A protein surface that mixes charged loops with partly nonpolar strands poses a double problem: a binder must cover the greasy side chains while satisfying the polar groups between them. The site studied here, on DNA polymerase V from Verrucomicrobiota, was of this kind, and the binder was an antibody Fv. All structures and effects on binding were computed, and none was tested by experiment.

Target sequence: MRLTPESLGISNRTACFAVRVRGSSMIGAGILDGDLALLEKKKPREGQIVAALIDGECTLKRLIWDSRLGHVLRSENPDFADLRPVQDLTVQGVLVAIVRKVE

Starting design: VH: EVQLQQSGAELVRPGASVKLSCTASGFDITDDYMHWVKQRPEQGLEWIGRIHPKHGEAEYDPSFQGKATITADTSSNTAYLELSSLTSEDTAVYYCTRLDPFYIEMDDYWGQGTSVTVSS VL: DIQMTQSPASLSASVGETVTITCRASGNVYRRLAWYQQKQGKSPQLLVYNADNLADGVPSRFSGSGSGTQYSLKINSLQPEDFGSYYCQHVGFIPRLTFGGGTKLEVK

Modelled complex:
């Protein structure tokens, strides 16, 4: 069976892209180093994992609301600090699937 | 169809207050940041502030602190801008706009503007 | 806070000419920069978003470019309807709108 955007519930008309996960910042969400993350260019909602572009590198973070700080980007690893809402980042897409080869 | 419909023109006296409205149709304002922008005659665009209606959290440009109050009523899908202690400097067109800081596709909408004239 | 410096403040040109308007940001805005056209008595209308994406219905004679802190709007072969005011605009992750000072494009 071929994995396609449609088989994952993604419209063919939605712009999608993939990134290779590097490091451990999202291990609390079950996202591991070496995973292929599939992202959709769509409006993010609170609680979704997004790709943020920082200095030419995409990183995955969860979009959350903090009652004191407003929207922040949070790693799913307590060893990593929140990304504050500053001018040096943008949201690039919403995580919709993880593909992991098992051997 | 997404629309932002603003309240009608206001002619007010110095020292009074005015409350402008911006009603959304075609989307639910609870999901978006709603912004207010001022434009004095023959001048550029000035950001006043914004609200996140779901959380009731508002932020203002420092130059509008104490002048502007932004609120929202999610049940009527309406954002409000209240201007207090009006002076001639407040004579302007006021726009509401919806713009999602997280979404990289085109997703901005502007109201038609509300003219406020402060005259003695 | 990001500040936007837009130039020129005013520009005179004839129909058929090509013009370029520039916008400099005080820090990297990561291509989250839009260009708006505003005609007299009307609300701003989106022309370009994310530095180089044309909004729906915008003629191909408009183009945006740039990265980092330097961005441009180019209008090829000006038409009579292109005269008016132009603004660059940035929205950061902290959702505040930052506008350039504007460019008034007038017929020569």
């Amino acid at each position: 069976m071929r994995l396609t955007p449609e088989s994952l519930g993604i419209s063919n008309r939605t712009a999608c892209f993939a990134v290779r996960v590097r490091g451990s910042s999202m291990i609390g969400a079950g996202i591991l180093d070496g995973d292929l993350a599939l992202l959709e260019k769509k409006k993010p909602r609170e609680g979704q994992i997004v790709a943020a572009l920082i200095d030419g590198e995409c990183t995955l973070k969860r979009l959350i609301w903090d009652s004191r700080l407003g929207h922040v980007l949070r790693s799913e690893n307590p060893d990593f600090a929140d990304l504050r809402p500053v001018q040096d980042l943008t949201v690039q897409g919403v995580l919709v699937a993880i593909v992991r080869k098992v051997e | 169809e997404v629309q932002l419909q603003q309240s009608g023109a206001e002619l007010v006296r110095p020292g009074a207050s005015v409350k402008l409205s911006c009603t959304a149709s075609g989307f639910d304002i609870t999901d978006d940041y709603m912004h207010w922008v001022k434009q004095r005659p023959e001048q550029g665009l000035e950001w006043i502030g914004r609200i996140h209606p779901k959380h009731g959290e508002a932020e203002y440009d420092p130059s509008f602190q104490g002048k502007a109050t932004i609120t929202a009523d999610t049940s009527s899908n309406t954002a409000y801008l209240e201007l207090s202690s009006l002076t001639s400097e407040d004579t302007a067109v006021y726009y509401c706009t919806r713009l999602d800081p997280f979404y990289i596709e085109m997703d901005d909408y502007w109201g038609q503007g509300t003219s406020v004239t402060v005259s003695s | 806070d990001i500040q936007m410096t837009q130039s020129p403040a005013s520009l005179s040109a004839s129909v058929g000419e090509t013009v370029t308007i520039t916008c400099r940001a005080s820090g990297n805005v990561y291509r989250r920069l839009a260009w708006y056209q505003q005609k007299q008595g009307k609300s701003p209308q989106l022309l370009v978003y994310n530095a180089d994406n044309l909004a729906d219905g915008v003629p191909s004679r408009f183009s945006g470019s740039g990265s980092g802190t330097q961005y441009s709007l180019k209008i090829n072969s000006l038409q009579p309807e292109d005269f008016g005011s132009y603004y660059c605009q940035h929205v950061g992750f902290i959702p505040r709108l930052t506008f350039g000072g504007g460019t008034k494009l007038e017929v020569k």

Numbering runs sequentially along each chain. Binder residues are marked VH or VL, and unmarked residues belong to the target. Each candidate was compared with the parent sequence, the best design up to that point.

## Candidate 1: VH 52, 57 and 102

The mutations were VH His52 to Tyr, Glu57 to Arg and Phe102 to Leu. The histidine had grazed Glu46 and His71, the glutamate lay on Trp65, and the phenylalanine, in CDR-H3, touched Pro44, Leu63, His71 and Val91.

The binder's predicted hold was stronger, and this became the parent sequence. VH Tyr52 packed on Trp65 and His71, and VH Arg57 on Trp65. VH Leu102 settled against Leu63, Leu89 and Val91, making a backbone hydrogen bond with Val91. Better aromatic packing and backbone pairing may both have contributed.

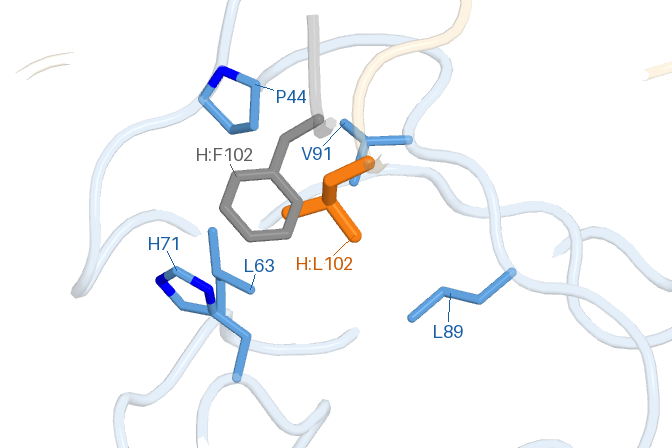
VH Phe102 to Leu near Leu63, Leu89 and Val91, with the old side chain gray, the new one orange and target residues blue. Throughout, dashed lines are the polar contacts of just the one model drawn; some don't hold up in repeat predictions, and the text doesn't count them.

## Candidate 2: VH 103, VL 30 and 32

VH Tyr103 to Phe accompanied VL Tyr30 to Met and Arg32 to Lys. VH Tyr103 had hydrogen-bonded to the Lys42 backbone and packed on Lys42, Lys43, Pro44 and Val91. VL Tyr30 had hydrogen-bonded to Gln87, and VL Arg32 rested on Thr90.

The combination was predicted to be detrimental. VL Lys32 still met Thr90, but VH Phe103 kept only the two lysines and VL Met30 merely brushed Asp88. Neither tyrosine's hydrogen bond survived, a plausible part of the cost.

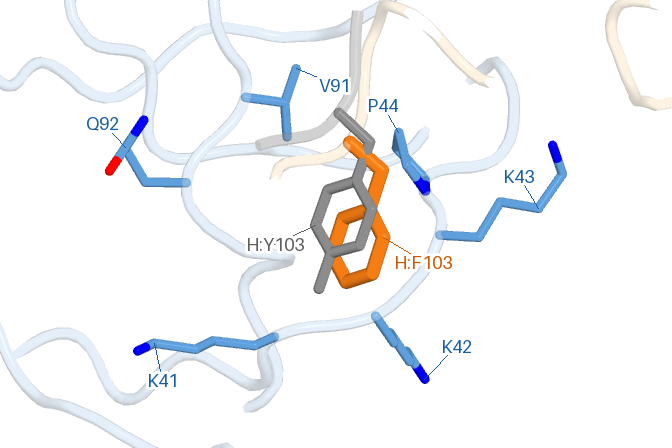
VH Tyr103 to Phe beside Lys42, Lys43, Pro44 and Val91.

## Candidate 3: VH 55 and 102, VL 32

This candidate combined VH His55 to Met, VH Leu102 to Ile and VL Arg32 to Tyr. The histidine had hydrogen-bonded to Glu46 and touched Trp65, the leucine paired with Val91, and the arginine met Thr90.

Modeled contact weakened greatly, and the binder shifted. VH Met55 kept only Trp65, VH Ile102 moved to Lys42 and Lys43, and VL Tyr32 scarcely reached the target. Isoleucine's branch near the backbone may have fitted poorly, although it was not tested alone.

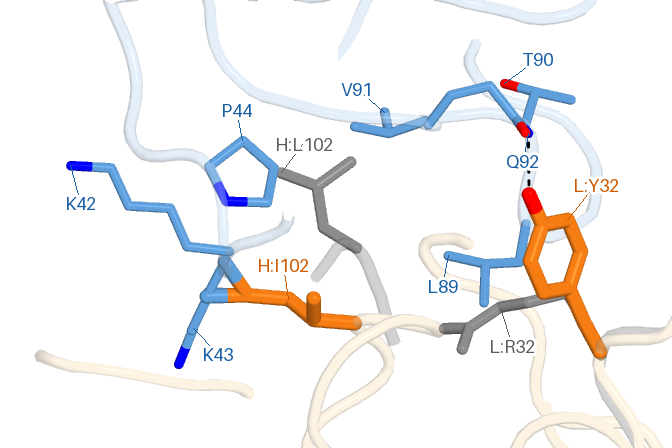
VH Leu102 to Ile and VL Arg32 to Tyr, superimposed near Lys42, Lys43, Thr90 and Val91.

## Candidate 4: VL 94

VL Ile94 to Met altered a CDR-L3 residue that packed on Pro85.

The predicted hold was essentially unchanged, and the parent sequence stayed. The methionine only skimmed Asp88, while the VL Phe93 backbone gained a hydrogen bond to that residue, perhaps offsetting the lost packing.

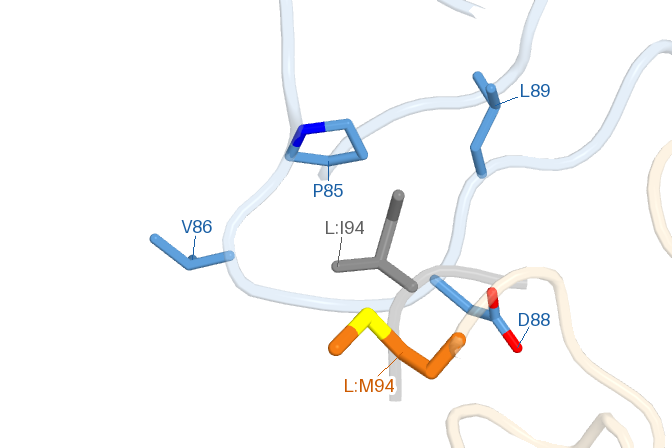
VL Ile94 to Met near Pro85 and Asp88.

## Candidate 5: VH 31 and 103

VH Asp31 to Tyr was paired with VH Tyr103 to Leu. The aspartate had a backbone-mediated hydrogen bond with Lys43, and the tyrosine spanned Lys42 to Pro44 and Val91.

For predicted binding, the pair was highly detrimental. The binder moved, VH Tyr31 met Arg45, and VH Leu103 touched only Lys43. VH Leu102 also left Leu63 and Leu89, suggesting that disturbance at the lysine loop spread to the hydrophobic patch.

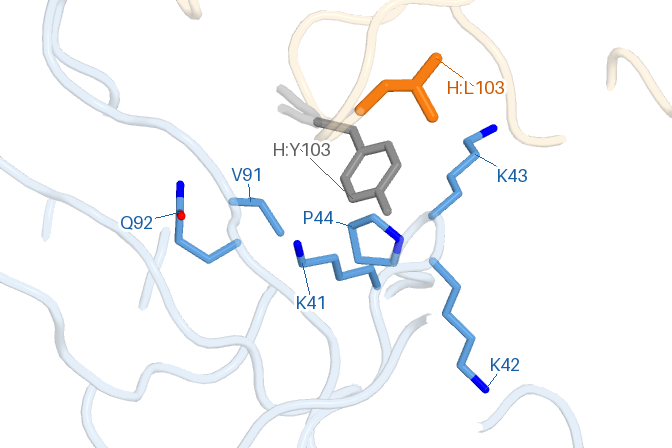
VH Tyr103 to Leu beside Lys42, Lys43 and Pro44.

## Candidate 6: VH 104, VL 93

The mutations were VH Ile104 to Val and VL Phe93 to Tyr. The isoleucine had packed on Thr90 and Gln92 and paired with the Val91 backbone; the phenylalanine lay on His71 and Leu89.

Contact was expected to strengthen, and both mutations were carried forward. VH Val104 preserved the isoleucine's interactions, while VL Tyr93 kept its packing and added a hydrogen bond to the His71 backbone. That bond was the likelier source of the gain, though the mutations were not separated.

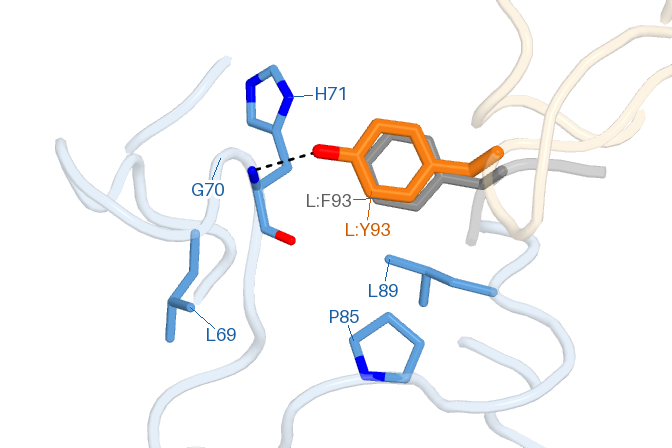
VL Phe93 to Tyr near His71 and Leu89.

## Candidate 7: VH 102 and 103, VL 32

VH Leu102 to Ile and Tyr103 to Phe came with VL Arg32 to Ser. The leucine now touched His71 and Leu89 and paired with Val91, the tyrosine bonded to Lys42, and the arginine packed on Thr90.

The computed hold was far weaker. VH Ile102 had no stable contact, VH Phe103 retained only Pro44 and Val91, and VL Ser32 hardly reached Thr90. Both CDR-H3 backbone bonds to Val91 disappeared, which probably loosened the loop.

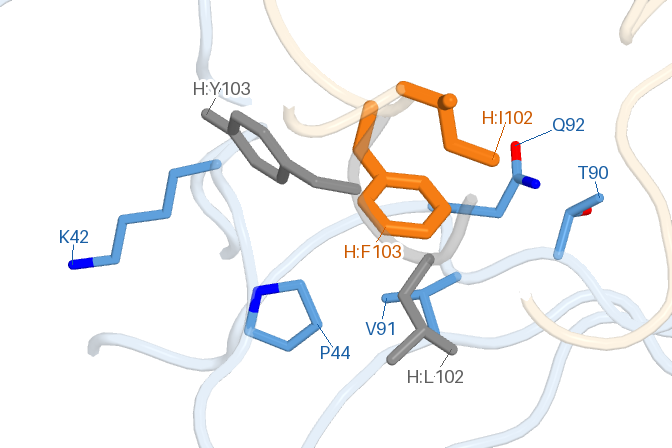
VH Leu102 to Ile and Tyr103 to Phe, superimposed near Lys42, Pro44 and Val91.

## Candidate 8: VL 94

VL Ile94 to Leu rearranged a side chain that touched Pro85 and Gln87.

The mutation was predicted to be neutral and was not retained. Leucine kept Pro85 but lost Gln87, so this position appeared to tolerate different nonpolar shapes.

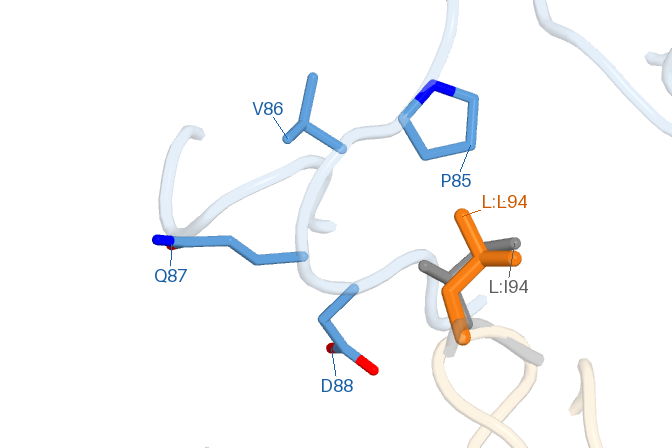
VL Ile94 to Leu near Pro85 and Gln87.

## Candidate 9: VH 57, VL 30 and 32

VH Arg57 to Gln joined VL Tyr30 to Asp and Arg32 to Tyr. The arginines had packed on Trp65 and Thr90, respectively, while the tyrosine touched Asp55, Gln87 and Asp88.

Contact was predicted to weaken sharply, with a shift in pose. VH Gln57 stayed on Trp65 and VL Tyr32 hydrogen-bonded to Thr90, but VL Tyr93 lost His71. VL Asp30 lay near Asp88, and their like charges may have mattered more with the neighboring arginine gone.

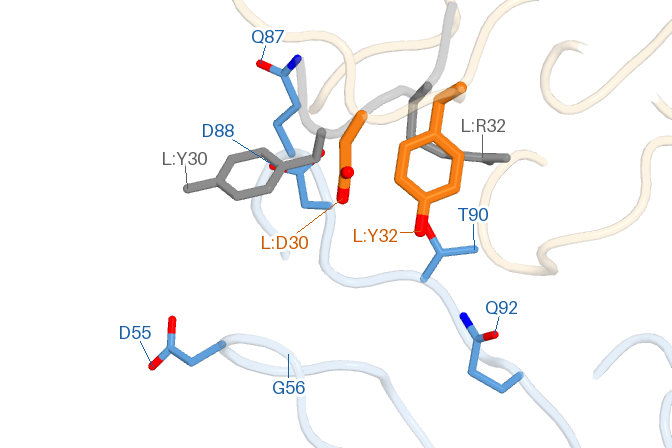
VL Tyr30 to Asp and Arg32 to Tyr near Gln87, Asp88 and Thr90.

## Candidate 10: VH 103

VH Tyr103 to Asp placed an acid where the ring had bonded to Lys42 and stretched across to Val91.

The predicted hold was weaker. The aspartate touched Lys43 and hydrogen-bonded to its backbone, but formed no salt bridge, and VH Leu102 lost its backbone bond to Val91. Even beside lysines, negative charge apparently could not replace the tyrosine's broad packing and reach.

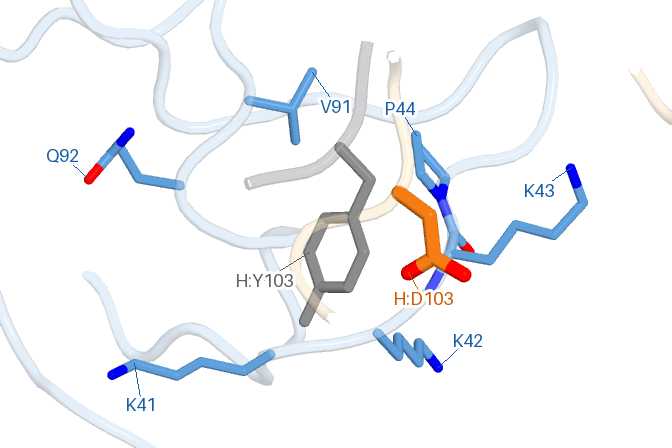
VH Tyr103 to Asp beside Lys42, Lys43, Pro44 and Val91.

## Candidate 11: VH 33

VH Tyr33 to Asn shortened a CDR-H1 residue that packed on His71 and hydrogen-bonded to it.

The mutation was computed to be beneficial and entered the parent sequence. Asparagine made no lasting contact, but VL Tyr93 gained a hydrogen bond to the His71 side chain and VH Leu102 packed on Val91. Removing the ring may have let these neighbors settle more closely.

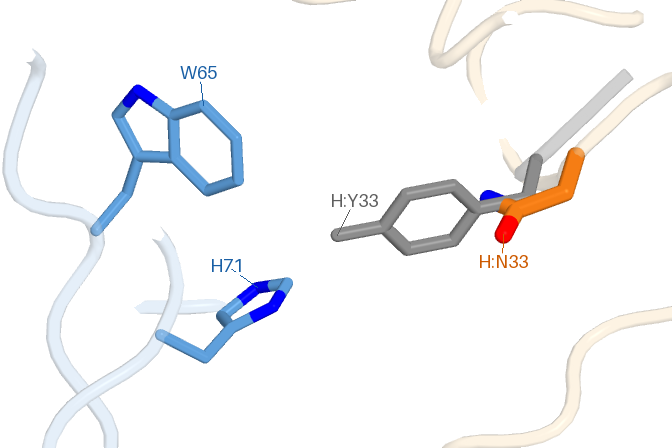
VH Tyr33 to Asn near Trp65 and His71.

## Candidate 12: VL 92

VL Gly92 to Ser added a side chain at a CDR-L3 position with no stable target contact.

Modeled contact persisted about unchanged, and glycine was kept. The serine only grazed Gln87 and Asp88, probably too lightly to matter.

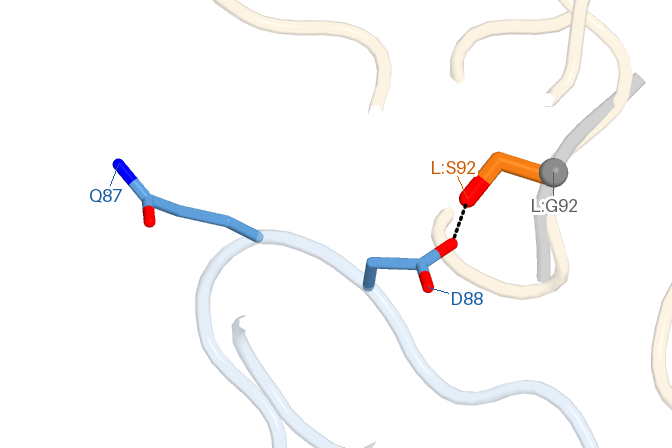
VL Gly92 to Ser near Gln87 and Asp88.

## Candidate 13: VH 100, 102 and 103

The mutations were VH Asp100 to Ala, Leu102 to Met and Tyr103 to Gly. The aspartate had formed a salt bridge with Lys43, the leucine filled the patch around Leu89, and the tyrosine covered Lys42 to Pro44.

The predicted hold was much weaker, and the binder could not be placed reliably. Removing a charge and a ring while reshaping the leucine probably left CDR-H3 with too little to anchor it.

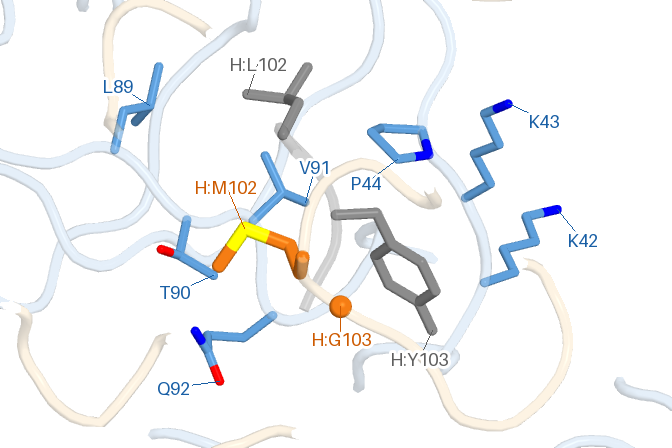
VH Leu102 to Met and Tyr103 to Gly, superimposed near Lys43, Pro44 and Val91.

## Candidate 14: VH 54, VL 30

VH Lys54 to Arg accompanied VL Tyr30 to Asp. The lysine had formed a salt bridge with Glu46; the tyrosine touched Asp55, Gly56 and Asp88 and bonded to Gln87.

The pair was neutral for predicted binding and was not adopted. VH Arg54 only brushed Glu46, and VL Asp30 left the interface. However, VL Arg32 formed a salt bridge with Asp88, a possible compensation that candidate 9 had lacked.

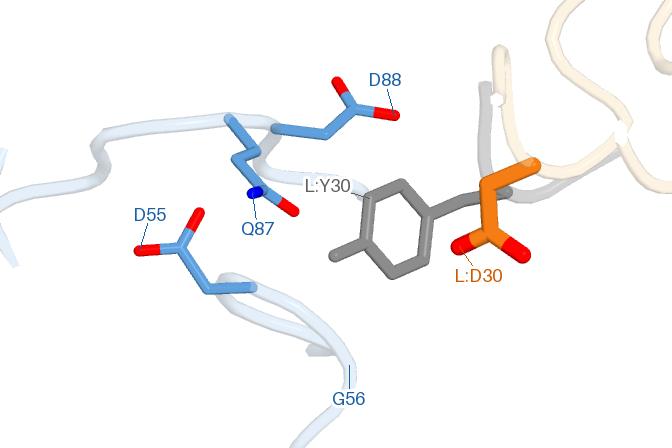
VL Tyr30 to Asp near Asp55, Gln87 and Asp88.

## Candidate 15: VH 57, 102 and 104

This candidate carried VH Arg57 to Gln, Leu102 to Val and Val104 to Tyr. The arginine had lain on Trp65, while the leucine and valine both paired with the Val91 backbone.

Contact was expected to weaken severely, and no dependable pose emerged. A shorter side chain at VH 102 and a bulkier one at VH 104 may have spoiled that pairing, but no single mutation could be blamed.

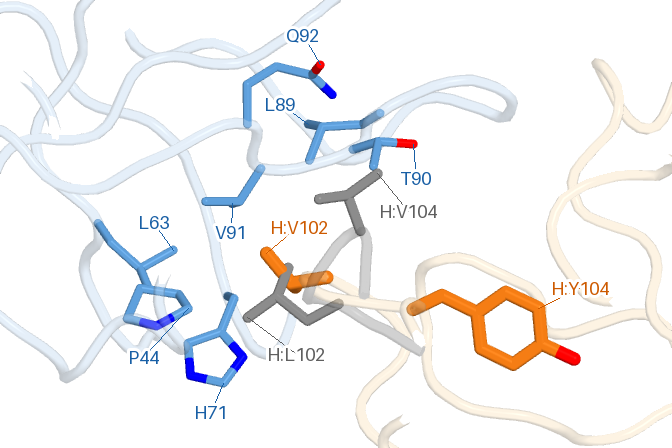
VH Leu102 to Val and Val104 to Tyr near Leu89, Thr90, Val91 and Gln92.

## Candidate 16: VH 53, VL 94

VH Pro53 to Ala was combined with VL Ile94 to Val. The proline had no regular target contact, and the isoleucine touched Pro85 and Gln87.

The modeled hold was weaker. VH Ala53 remained out of contact, and VL Val94 kept only Gln87. Methionine had given up Pro85 without penalty, so a more flexible CDR-H2 was a possible cause.

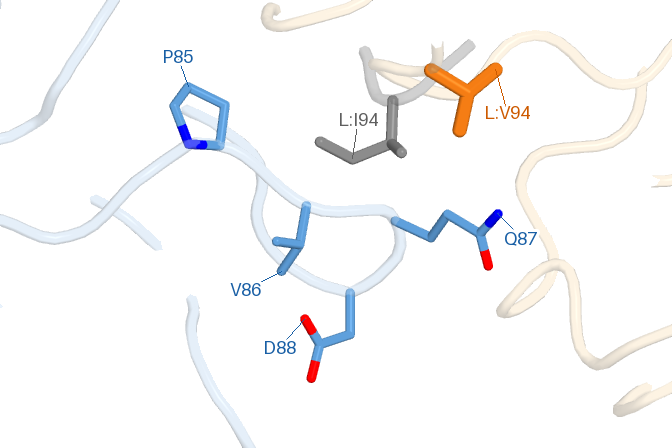
VL Ile94 to Val near Pro85 and Gln87.

## Candidate 17: VL 52 and 92

VL Asp52 to Asn and Gly92 to Ser changed two residues without stable target contacts.

The pair was predicted to be detrimental. Neither new residue engaged the target, and the contacts did not explain the decline. Since the serine alone had been neutral, suspicion fell on the asparagine or the combination.

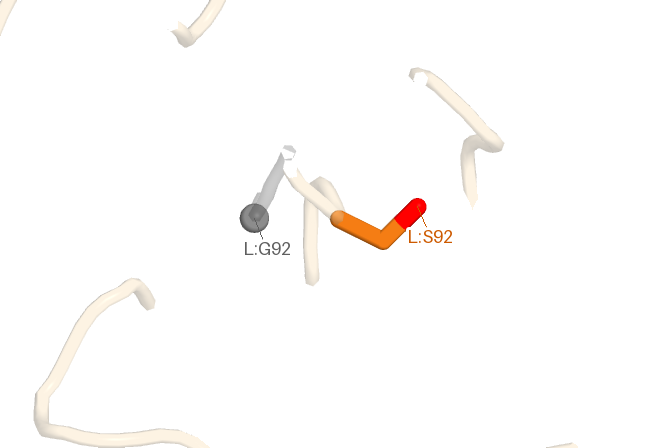
VL Gly92 to Ser, with no target residue close enough to be drawn.

## Candidate 18: VH 101, VL 92

VH Pro101 to Thr accompanied VL Gly92 to Ser. The proline had skimmed Leu89, and the glycine made no consistent contact.

Predicted contact stayed about the same, so the parent sequence stood. VH Thr101 likewise skimmed Leu89. VL Ser92 hydrogen-bonded to Asp88 and VL Arg32 formed a salt bridge with it, while VL Tyr30 lost its packing there, apparently an even exchange.

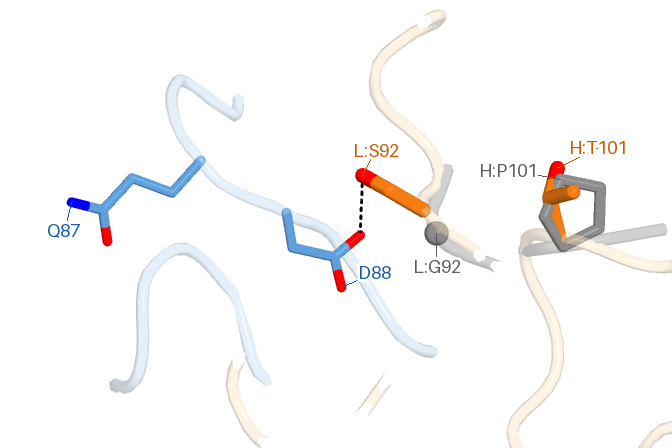
VH Pro101 to Thr and VL Gly92 to Ser, shown with Gln87 and Asp88.

## What the site favored

The best design was candidate 11, with a confidently modeled interface and far better predicted binding than the start. It carried VH Asn33, Tyr52, Arg57, Leu102 and Val104, and VL Tyr93.

Final design: VH: EVQLQQSGAELVRPGASVKLSCTASGFDITDDNMHWVKQRPEQGLEWIGRIYPKHGRAEYDPSFQGKATITADTSSNTAYLELSSLTSEDTAVYYCTRLDPLYVEMDDYWGQGTSVTVSS VL: DIQMTQSPASLSASVGETVTITCRASGNVYRRLAWYQQKQGKSPQLLVYNADNLADGVPSRFSGSGSGTQYSLKINSLQPEDFGSYYCQHVGYIPRLTFGGGTKLEVK

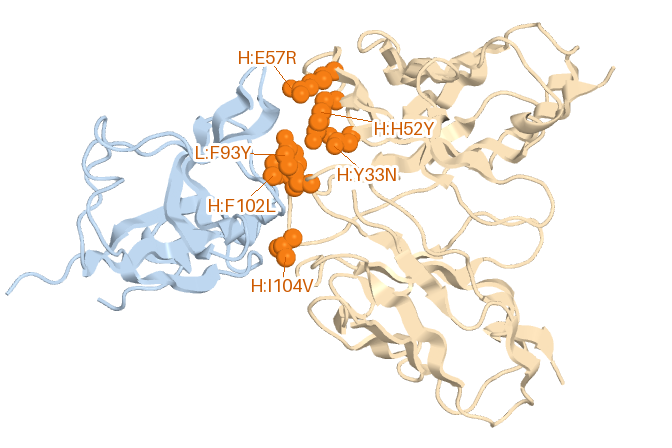
The final complex, with the target pale blue, the binder pale orange and the mutated side chains as orange spheres.

The predictions favored a CDR-H3 paired with the Val91 backbone, with leucine at VH 102 against Leu63, His71 and Leu89, and a compact nonpolar residue at VH 104. They favored tyrosine at VH 103 across the lysine loop, and tyrosine at VL 93 bonded to His71, with the smaller asparagine at VH 33. Around this core, VH Asp32 and Asp100 paired with Lys43, VH Lys54 and His55 met Glu46, VH Tyr52 and Arg57 covered Trp65, and VL Arg32 contacted Thr90.

VL 92 and 94 tolerated some variation, as did VL 30 when VL Arg32 remained. The predictions argued against replacing VH Tyr103, VH Leu102 or VL Arg32, although only the tyrosine was changed in isolation. Extra polar contacts at Asp88 brought no predicted gain, and were no reason to disturb the fit around His71 and Val91.